Interviewer: The target is Ferredoxin-3 from Desulfitobacteriaceae, and the binder is a nanobody, numbered sequentially along its chain.

Target sequence: MIDCRTFGGFSWTPLYVETIDKDKCFGCGRCVKLCVQKCLGLESFEDDEGTERHVAVIVSKDQCIGCQSCGSVCVRKAHTFKAKSA

Starting nanobody: QVQLVESGGGLVQAGGSLRLSCAASGSITSIVEMGWYRQAPGKQRELVAAIYSHGIILYADSVKGRFTISRDNAKNTVYLQMNSLKPGDTAVYYCNLDILRYYYIDEYWGQGTQVTVSS

The two are predicted to dock like this:
Amino acid sequence: MIDCRTFGGFSWTPLYVETIDKDKCFGCGRCVKLCVQKCLGLESFEDDEGTERHVAVIVSKDQCIGCQSCGSVCVRKAHTFKAKSA
Amino acid sequence: QVQLVESGGGLVQAGGSLRLSCAASGSITSIVEMGWYRQAPGKQRELVAAIYSHGIILYADSVKGRFTISRDNAKNTVYLQMNSLKPGDTAVYYCNLDILRYYYIDEYWGQGTQVTVSS
Repeated sequence: MIDCRTFGGFSWTPLYVETIDKDKCFGCGRCVKLCVQKCLGLESFEDDEGTERHVAVIVSKDQCIGCQSCGSVCVRKAHTFKAKSA
Repeated sequence: QVQLVESGGGLVQAGGSLRLSCAASGSITSIVEMGWYRQAPGKQRELVAAIYSHGIILYADSVKGRFTISRDNAKNTVYLQMNSLKPGDTAVYYCNLDILRYYYIDEYWGQGTQVTVSS
């Protein structure tokens, strides 16, 4: 069991990035730029009309530290988080 | 390899209008964001308006209905039409261009243009 604390001693629970809702995400890239662990990236794709689009994706879950900052910066609330399994 | 040139700032009376322009040149591919941010003295830089590659536009709540962002894809130029200006809009306005290079985002910023709205 991970027992995490802030510098001031407040309890803190790591919740690791699980999914990114592709319907909510419009590819602004804020979460990708924020994540210092490089867990996220952008993918390009063309929609049915041939227009280039971007979406955030999880590229390296193994590096995630569970800080949840990517969810905090997302204006569309596209991220889900989950505790590490035993 | 990307350069941003801003123009159109200045001094204007409250209720007036200004149009900012930002021309991008260089190796421009896979544009993630083209937009405008602003920073007033003692404040953090904040989003004003941005266009994403698929046409979604975001505005800060404080400028909705007054500011309009637009883009000329042929010139790689983004514009900000600012109407009904208020003294609270006084800030340095920065042009922003974000480009996707594989999985990382390469950020470019203009030098900033001063907008001053007198009461």

Designer: Every structure and effect discussed here is a prediction, and none comes from a binding measurement.

Interviewer: What does Y104R do in the nanobody's CDR3?

Designer: It is predicted to be beneficial, and the variant becomes the parent sequence. The tyrosine has no lasting contact, and the arginine only grazes the target's K38. The gains lie nearby: binder L100 reaches target E43 and S44, and binder Y103 forms a backbone-to-backbone hydrogen bond with target L42, although framework Y37 loses its bond to target R30. Replacing the tyrosine may let CDR3 settle against that strand.

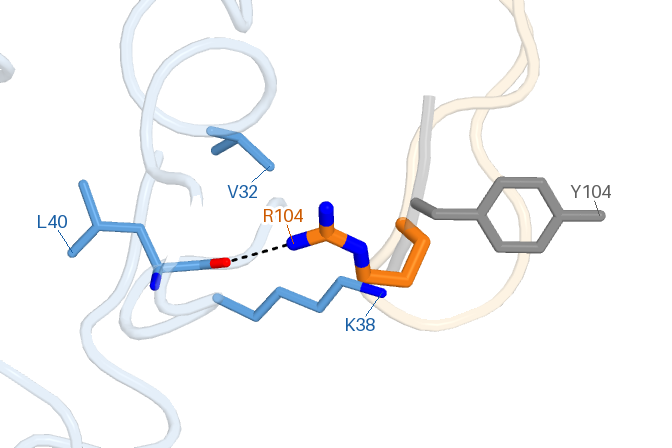
Y104R near target V32, K38 and L40, with the old side chain in gray, the new one in orange and target residues in blue. In every panel, a dashed line is a polar contact in that particular model; only those that persist from model to model count as bonds in the text.

Interviewer: And Y52I, in CDR2?

Designer: That mutation is predicted to be neutral, so the parent stays. Isoleucine rests against the target's F26 and C28, as tyrosine does, which suggests that this loop patch needs hydrophobic cover but not necessarily a ring. Binder E33 and Y37 gain polar contacts with target R30, with no net benefit.

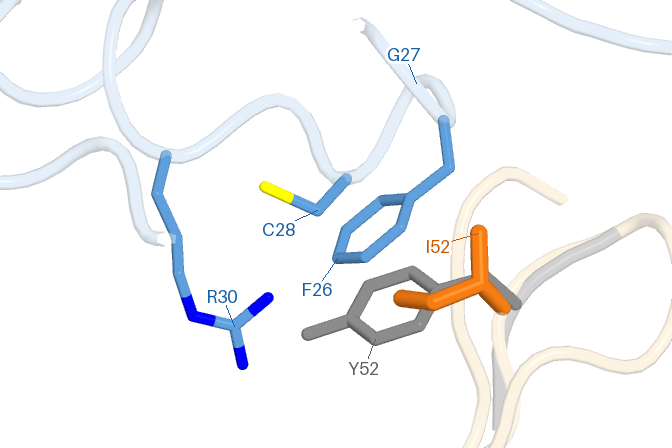
Y52I with target F26, G27, C28 and R30.

Interviewer: How does I56T fare, further along CDR2?

Designer: It ranks about level with the parent and is not kept. Threonine is smaller and more polar than isoleucine, but it has a methyl group and still lies against the target's F26. Binder E33 and Y37 again pick up target R30 without lifting the rank.

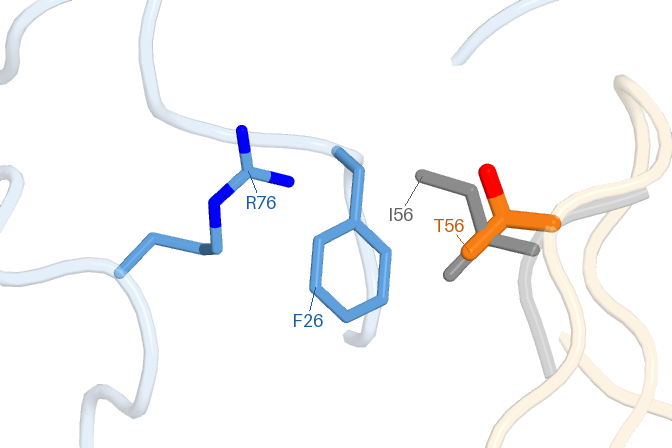
I56T with target F26 and R76.

Interviewer: What about S30G, in CDR1?

Designer: The prediction is strongly deleterious. The serine hydrogen-bonds to the target's E52 and H54, whereas glycine has no side chain and holds no steady contact. Binder L100 also loses target E43 and S44, so the serine's hydroxyl seems to help position more than its own loop.

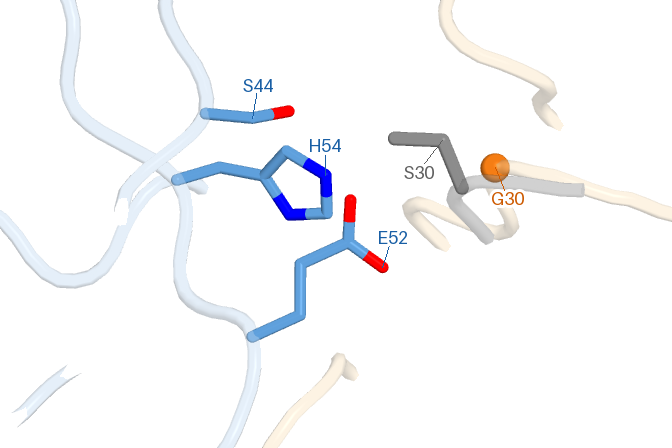
S30G with target S44, E52 and H54.

Interviewer: And S30T at the same position?

Designer: It ranks lower too, though less severely, and serine stays. Threonine retains a hydroxyl, yet it only brushes target S44, E52 and H54, without the hydrogen bonds. Binder V32 loses target H54, and binder L100 loses target E43 and S44, despite some new contacts elsewhere. The extra methyl probably keeps the hydroxyl from sitting where it needs to.

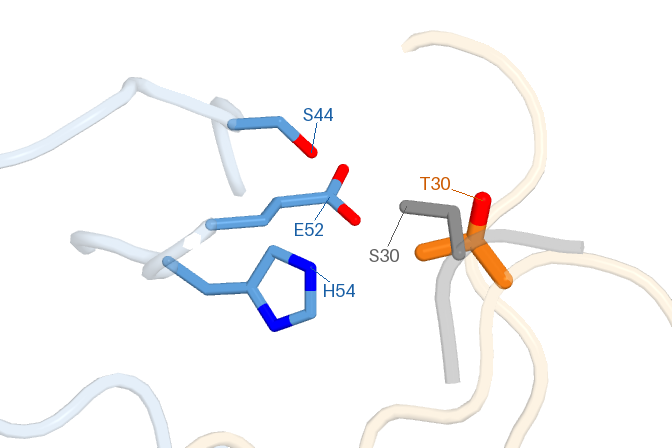
S30T with target S44, E52 and H54.

Interviewer: Back in CDR2, what does S53D do?

Designer: This variant ranks higher and becomes the parent sequence. The serine hydrogen-bonds to target H54 and the backbone of target E52. Aspartate gives up the E52 bond, but it bonds to both the side chain and backbone of target H54 and lies against target R53. A short hydrogen-bond acceptor appears to suit this strand, and the neighboring arginine may favor its negative charge. The binder's own H54 loses touch with target F26.

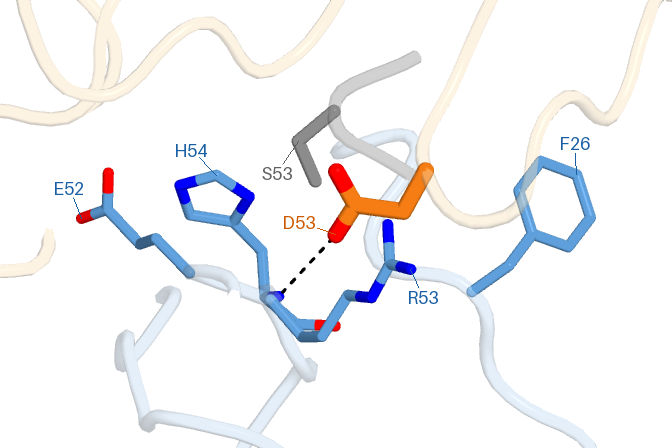
S53D with target F26, E52, R53 and H54.

Interviewer: What happens with T29S, in CDR1?

Designer: It is predicted to be neutral and is not carried forward. Neither residue makes a lasting contact with the target, so losing a methyl here seems to matter little, even right beside binder S30.

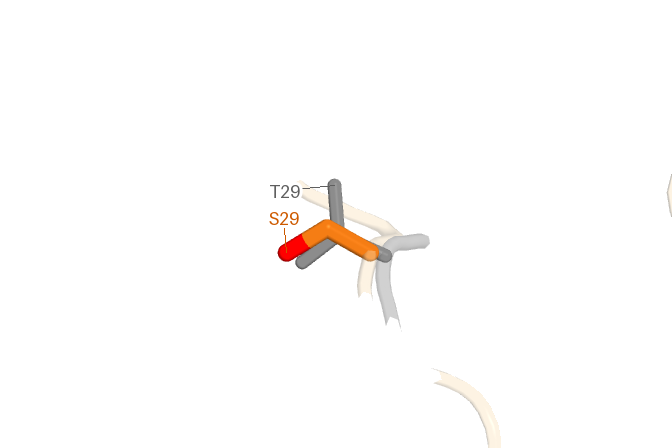
T29S, with no target residue close enough to be drawn.

Interviewer: How does D53H compare with the parent?

Designer: It ranks far lower. Histidine leans on target E52 and H54 and bonds to the E52 backbone, but the aspartate's hydrogen bonds to target H54 and its contact with target R53 are gone. Binder V32 also loses target C28 and H54, and binder L100 loses target E43. The ring is probably too bulky to let its neighbors sit close.

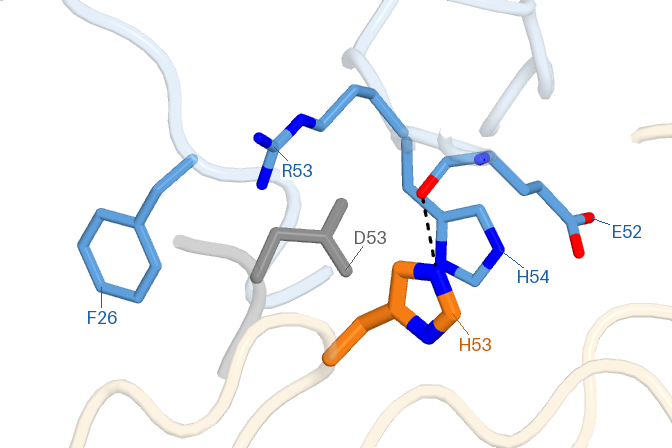
D53H with target F26, E52, R53 and H54.

Interviewer: What about L58R, in CDR2?

Designer: The predicted effect is neutral, and leucine stays. It touches the target's F26 and V75, while arginine just skims V75. Giving up that hydrophobic contact costs nothing evident, so this position appears to be peripheral.

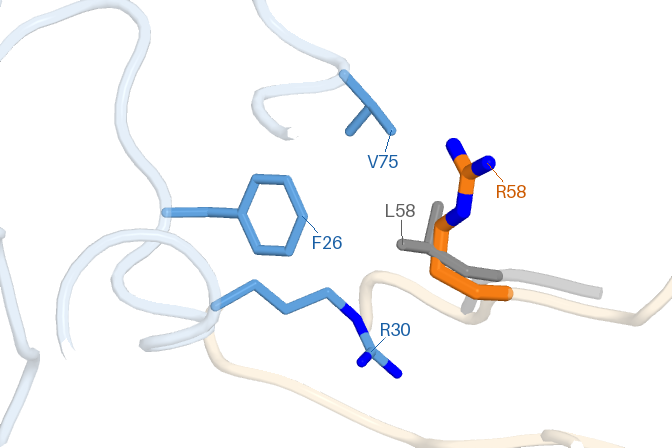
L58R with target F26, R30 and V75.

Interviewer: And I31K, in CDR1?

Designer: That is predicted to be strongly deleterious. Isoleucine only grazes the target's H54, and lysine actually makes fuller contact with it, so the contacts don't explain the drop. One possibility is that isoleucine supports the shape of CDR1 in a way that a flexible, charged side chain cannot.

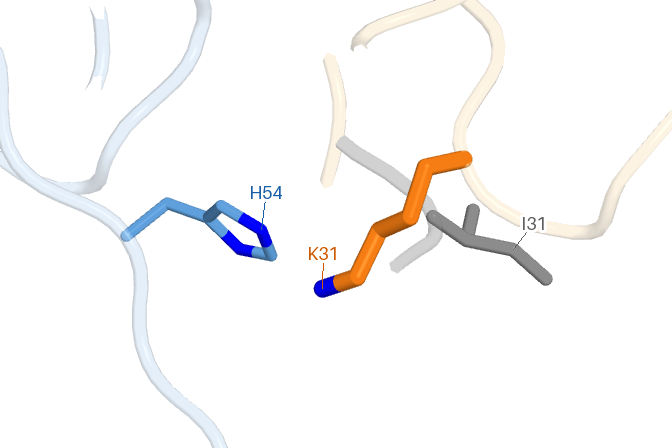
I31K with target H54.

Interviewer: Returning to CDR3, what does R104D do?

Designer: It ranks about the same, so arginine remains. The arginine's glancing contacts with target V32, K38 and L40 disappear, and aspartate makes no steady ones. Since reversing the charge makes so little difference, the earlier gain probably owes more to removing tyrosine than to adding arginine.

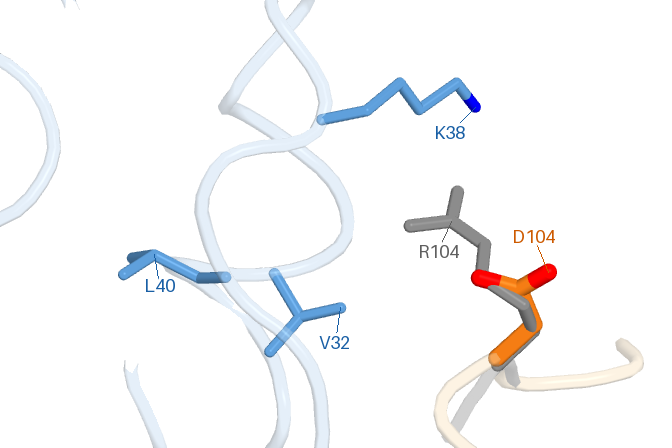
R104D with target V32, K38 and L40.

Interviewer: What happens when CDR2 takes H54D/I56Y together?

Designer: The pair ranks far lower and is dropped. In the parent, binder H54 rests against target R53, and binder I56 against target F26. The variant cannot be placed on the target with confidence, so there are no new contacts to interpret. A second acid beside binder D53 or a larger ring at 56 could be responsible, but the two cannot be separated.

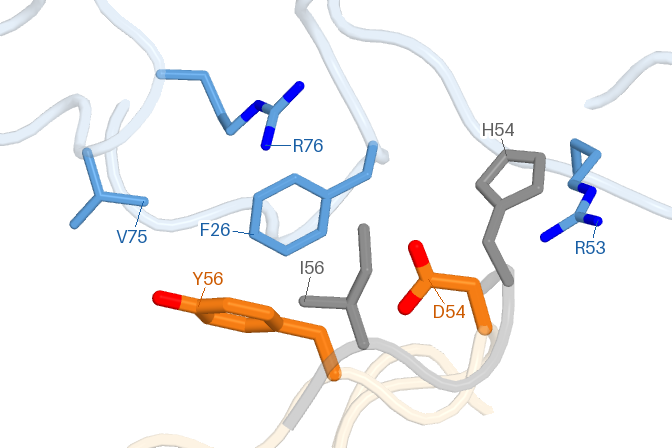
H54D/I56Y with target F26, R53, V75 and R76.

Interviewer: How about I105V, in CDR3?

Designer: A neutral result is predicted, and the parent is unchanged. Isoleucine spans the target's G29, V32, K33 and L42, where a helix meets a strand. The shorter valine retains K33 and L42, which seems to be enough hydrophobic contact here.

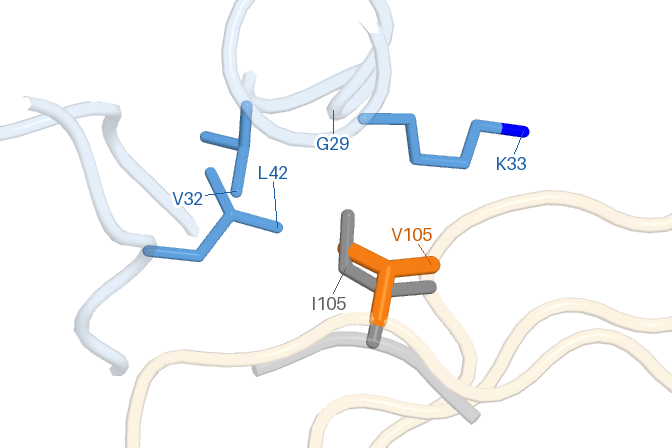
I105V with target G29, V32, K33 and L42.

Interviewer: What does D53R do in CDR2?

Designer: It is predicted to be strongly deleterious. Arginine forms a salt bridge with target E52, bonds to its backbone and lies along it and target H54, but loses the aspartate's hydrogen bonds to that histidine. Binder V32 loses target H54, binder L100 loses target E43, and binder E107 loses its salt bridge to target K33. As with histidine, a large side chain here seems to unsettle the wider interface, and a new salt bridge does not compensate.

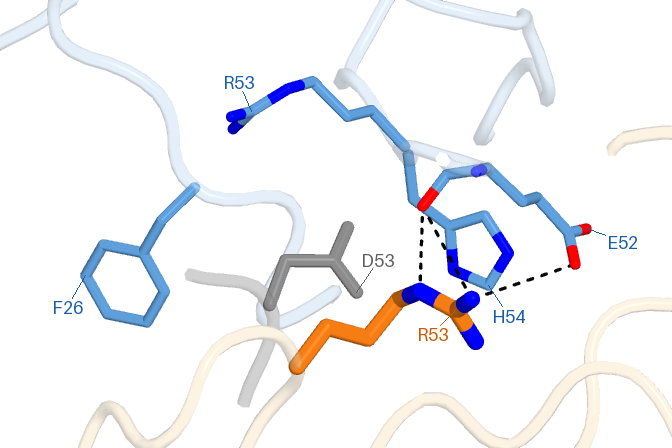
D53R with target F26, E52, R53 and H54.

Interviewer: And L58I, also in CDR2?

Designer: It ranks alongside the parent and is not adopted. Isoleucine keeps the leucine's contact with target F26 but lets go of target V75. Together with the arginine variant, this suggests that position 58 is tolerant.

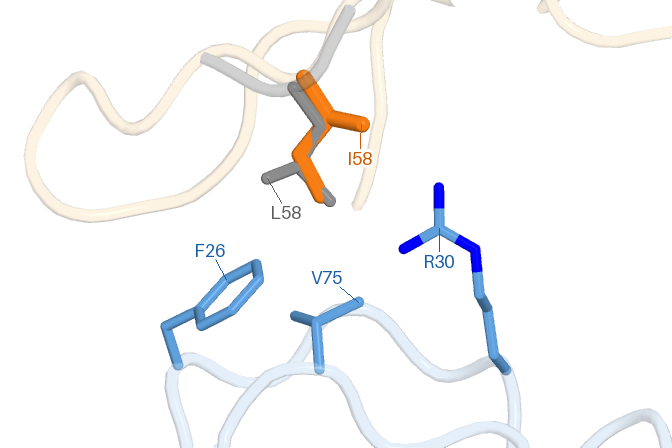
L58I with target F26, R30 and V75.

Interviewer: What about H54Y/R101K, in CDR2 and CDR3?

Designer: The pair is predicted to be beneficial, and both mutations enter the parent sequence. Binder H54 touches target R53, while tyrosine reaches both R53 and target F26. Its larger ring is well suited to lying against an arginine and another aromatic ring. Neither arginine nor lysine at binder position 101 makes steady contact. That makes tyrosine the more plausible contributor, but no variant isolates it.

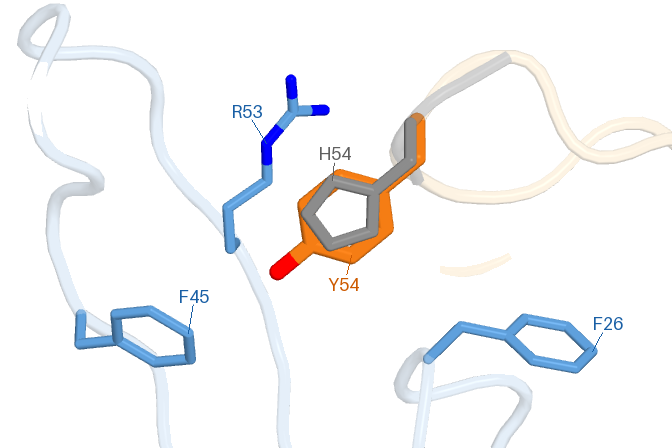
H54Y with target F26, F45 and R53.

Interviewer: What does Y103F do in CDR3?

Designer: It is predicted to be neutral, so tyrosine stays. Phenylalanine loses the hydrogen bond to target E43 and the contact with target V57. It keeps the backbone bond to target L42 and still rests against target E43 and V59, while binder Y52 gains a bond to target R30. The hydroxyl therefore looks dispensable.

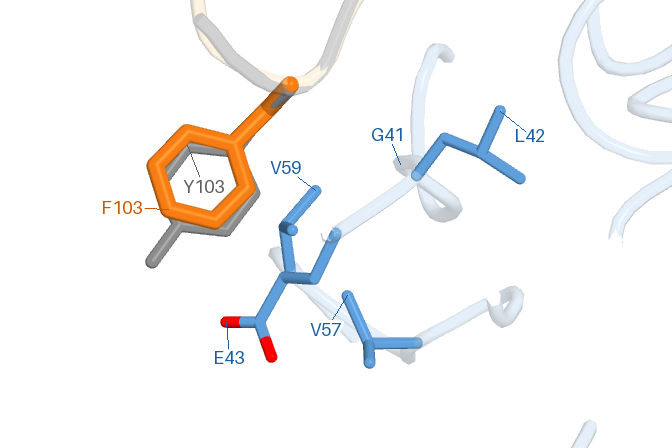
Y103F with target G41, L42, E43, V57 and V59.

Interviewer: Which design ranks highest overall?

Designer: The one carrying S53D/H54Y/R101K/Y104R. It ranks far higher than the starting nanobody, and its interface is predicted with confidence.

Final nanobody: QVQLVESGGGLVQAGGSLRLSCAASGSITSIVEMGWYRQAPGKQRELVAAIYDYGIILYADSVKGRFTISRDNAKNTVYLQMNSLKPGDTAVYYCNLDILKYYRIDEYWGQGTQVTVSS

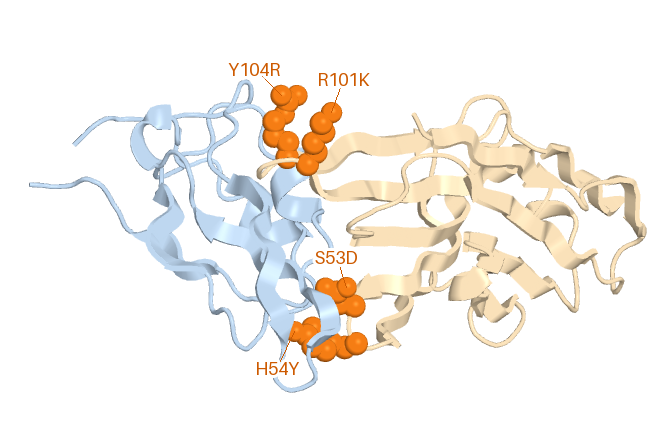
The final complex, with the target in pale blue, the binder in pale orange and the side chains that differ from the start as orange spheres.

Interviewer: What does this target want from a binder?

Designer: Above all, the predictions favor small, well-placed polar side chains facing the target's E52, R53 and H54. That means serine at binder position 30 and aspartate at 53. They disfavor glycine or threonine at 30, histidine or arginine at 53, lysine at 31, and the H54D/I56Y combination.

Around target F26 and C28, the modelled interface relies on nonpolar contact from binder positions 52, 54 and 56. Tyrosine at 54 is favored, at least alongside K101. Isoleucine serves at 52 and threonine at 56, while 58 accepts even arginine.

In CDR3, the favored arrangement puts binder L100 against target L42, E43, S44 and H54, an aromatic residue at 103 with its backbone bonded to target L42, and isoleucine or valine at 105. Arginine at 104 is preferred to tyrosine, though aspartate does about as well. Binder E33, D98 and E107 form predicted salt bridges with target K33, but no variant mutates them. Across the interface, the predictions favor preserving the fit around target H54 over adding a new contact at its expense.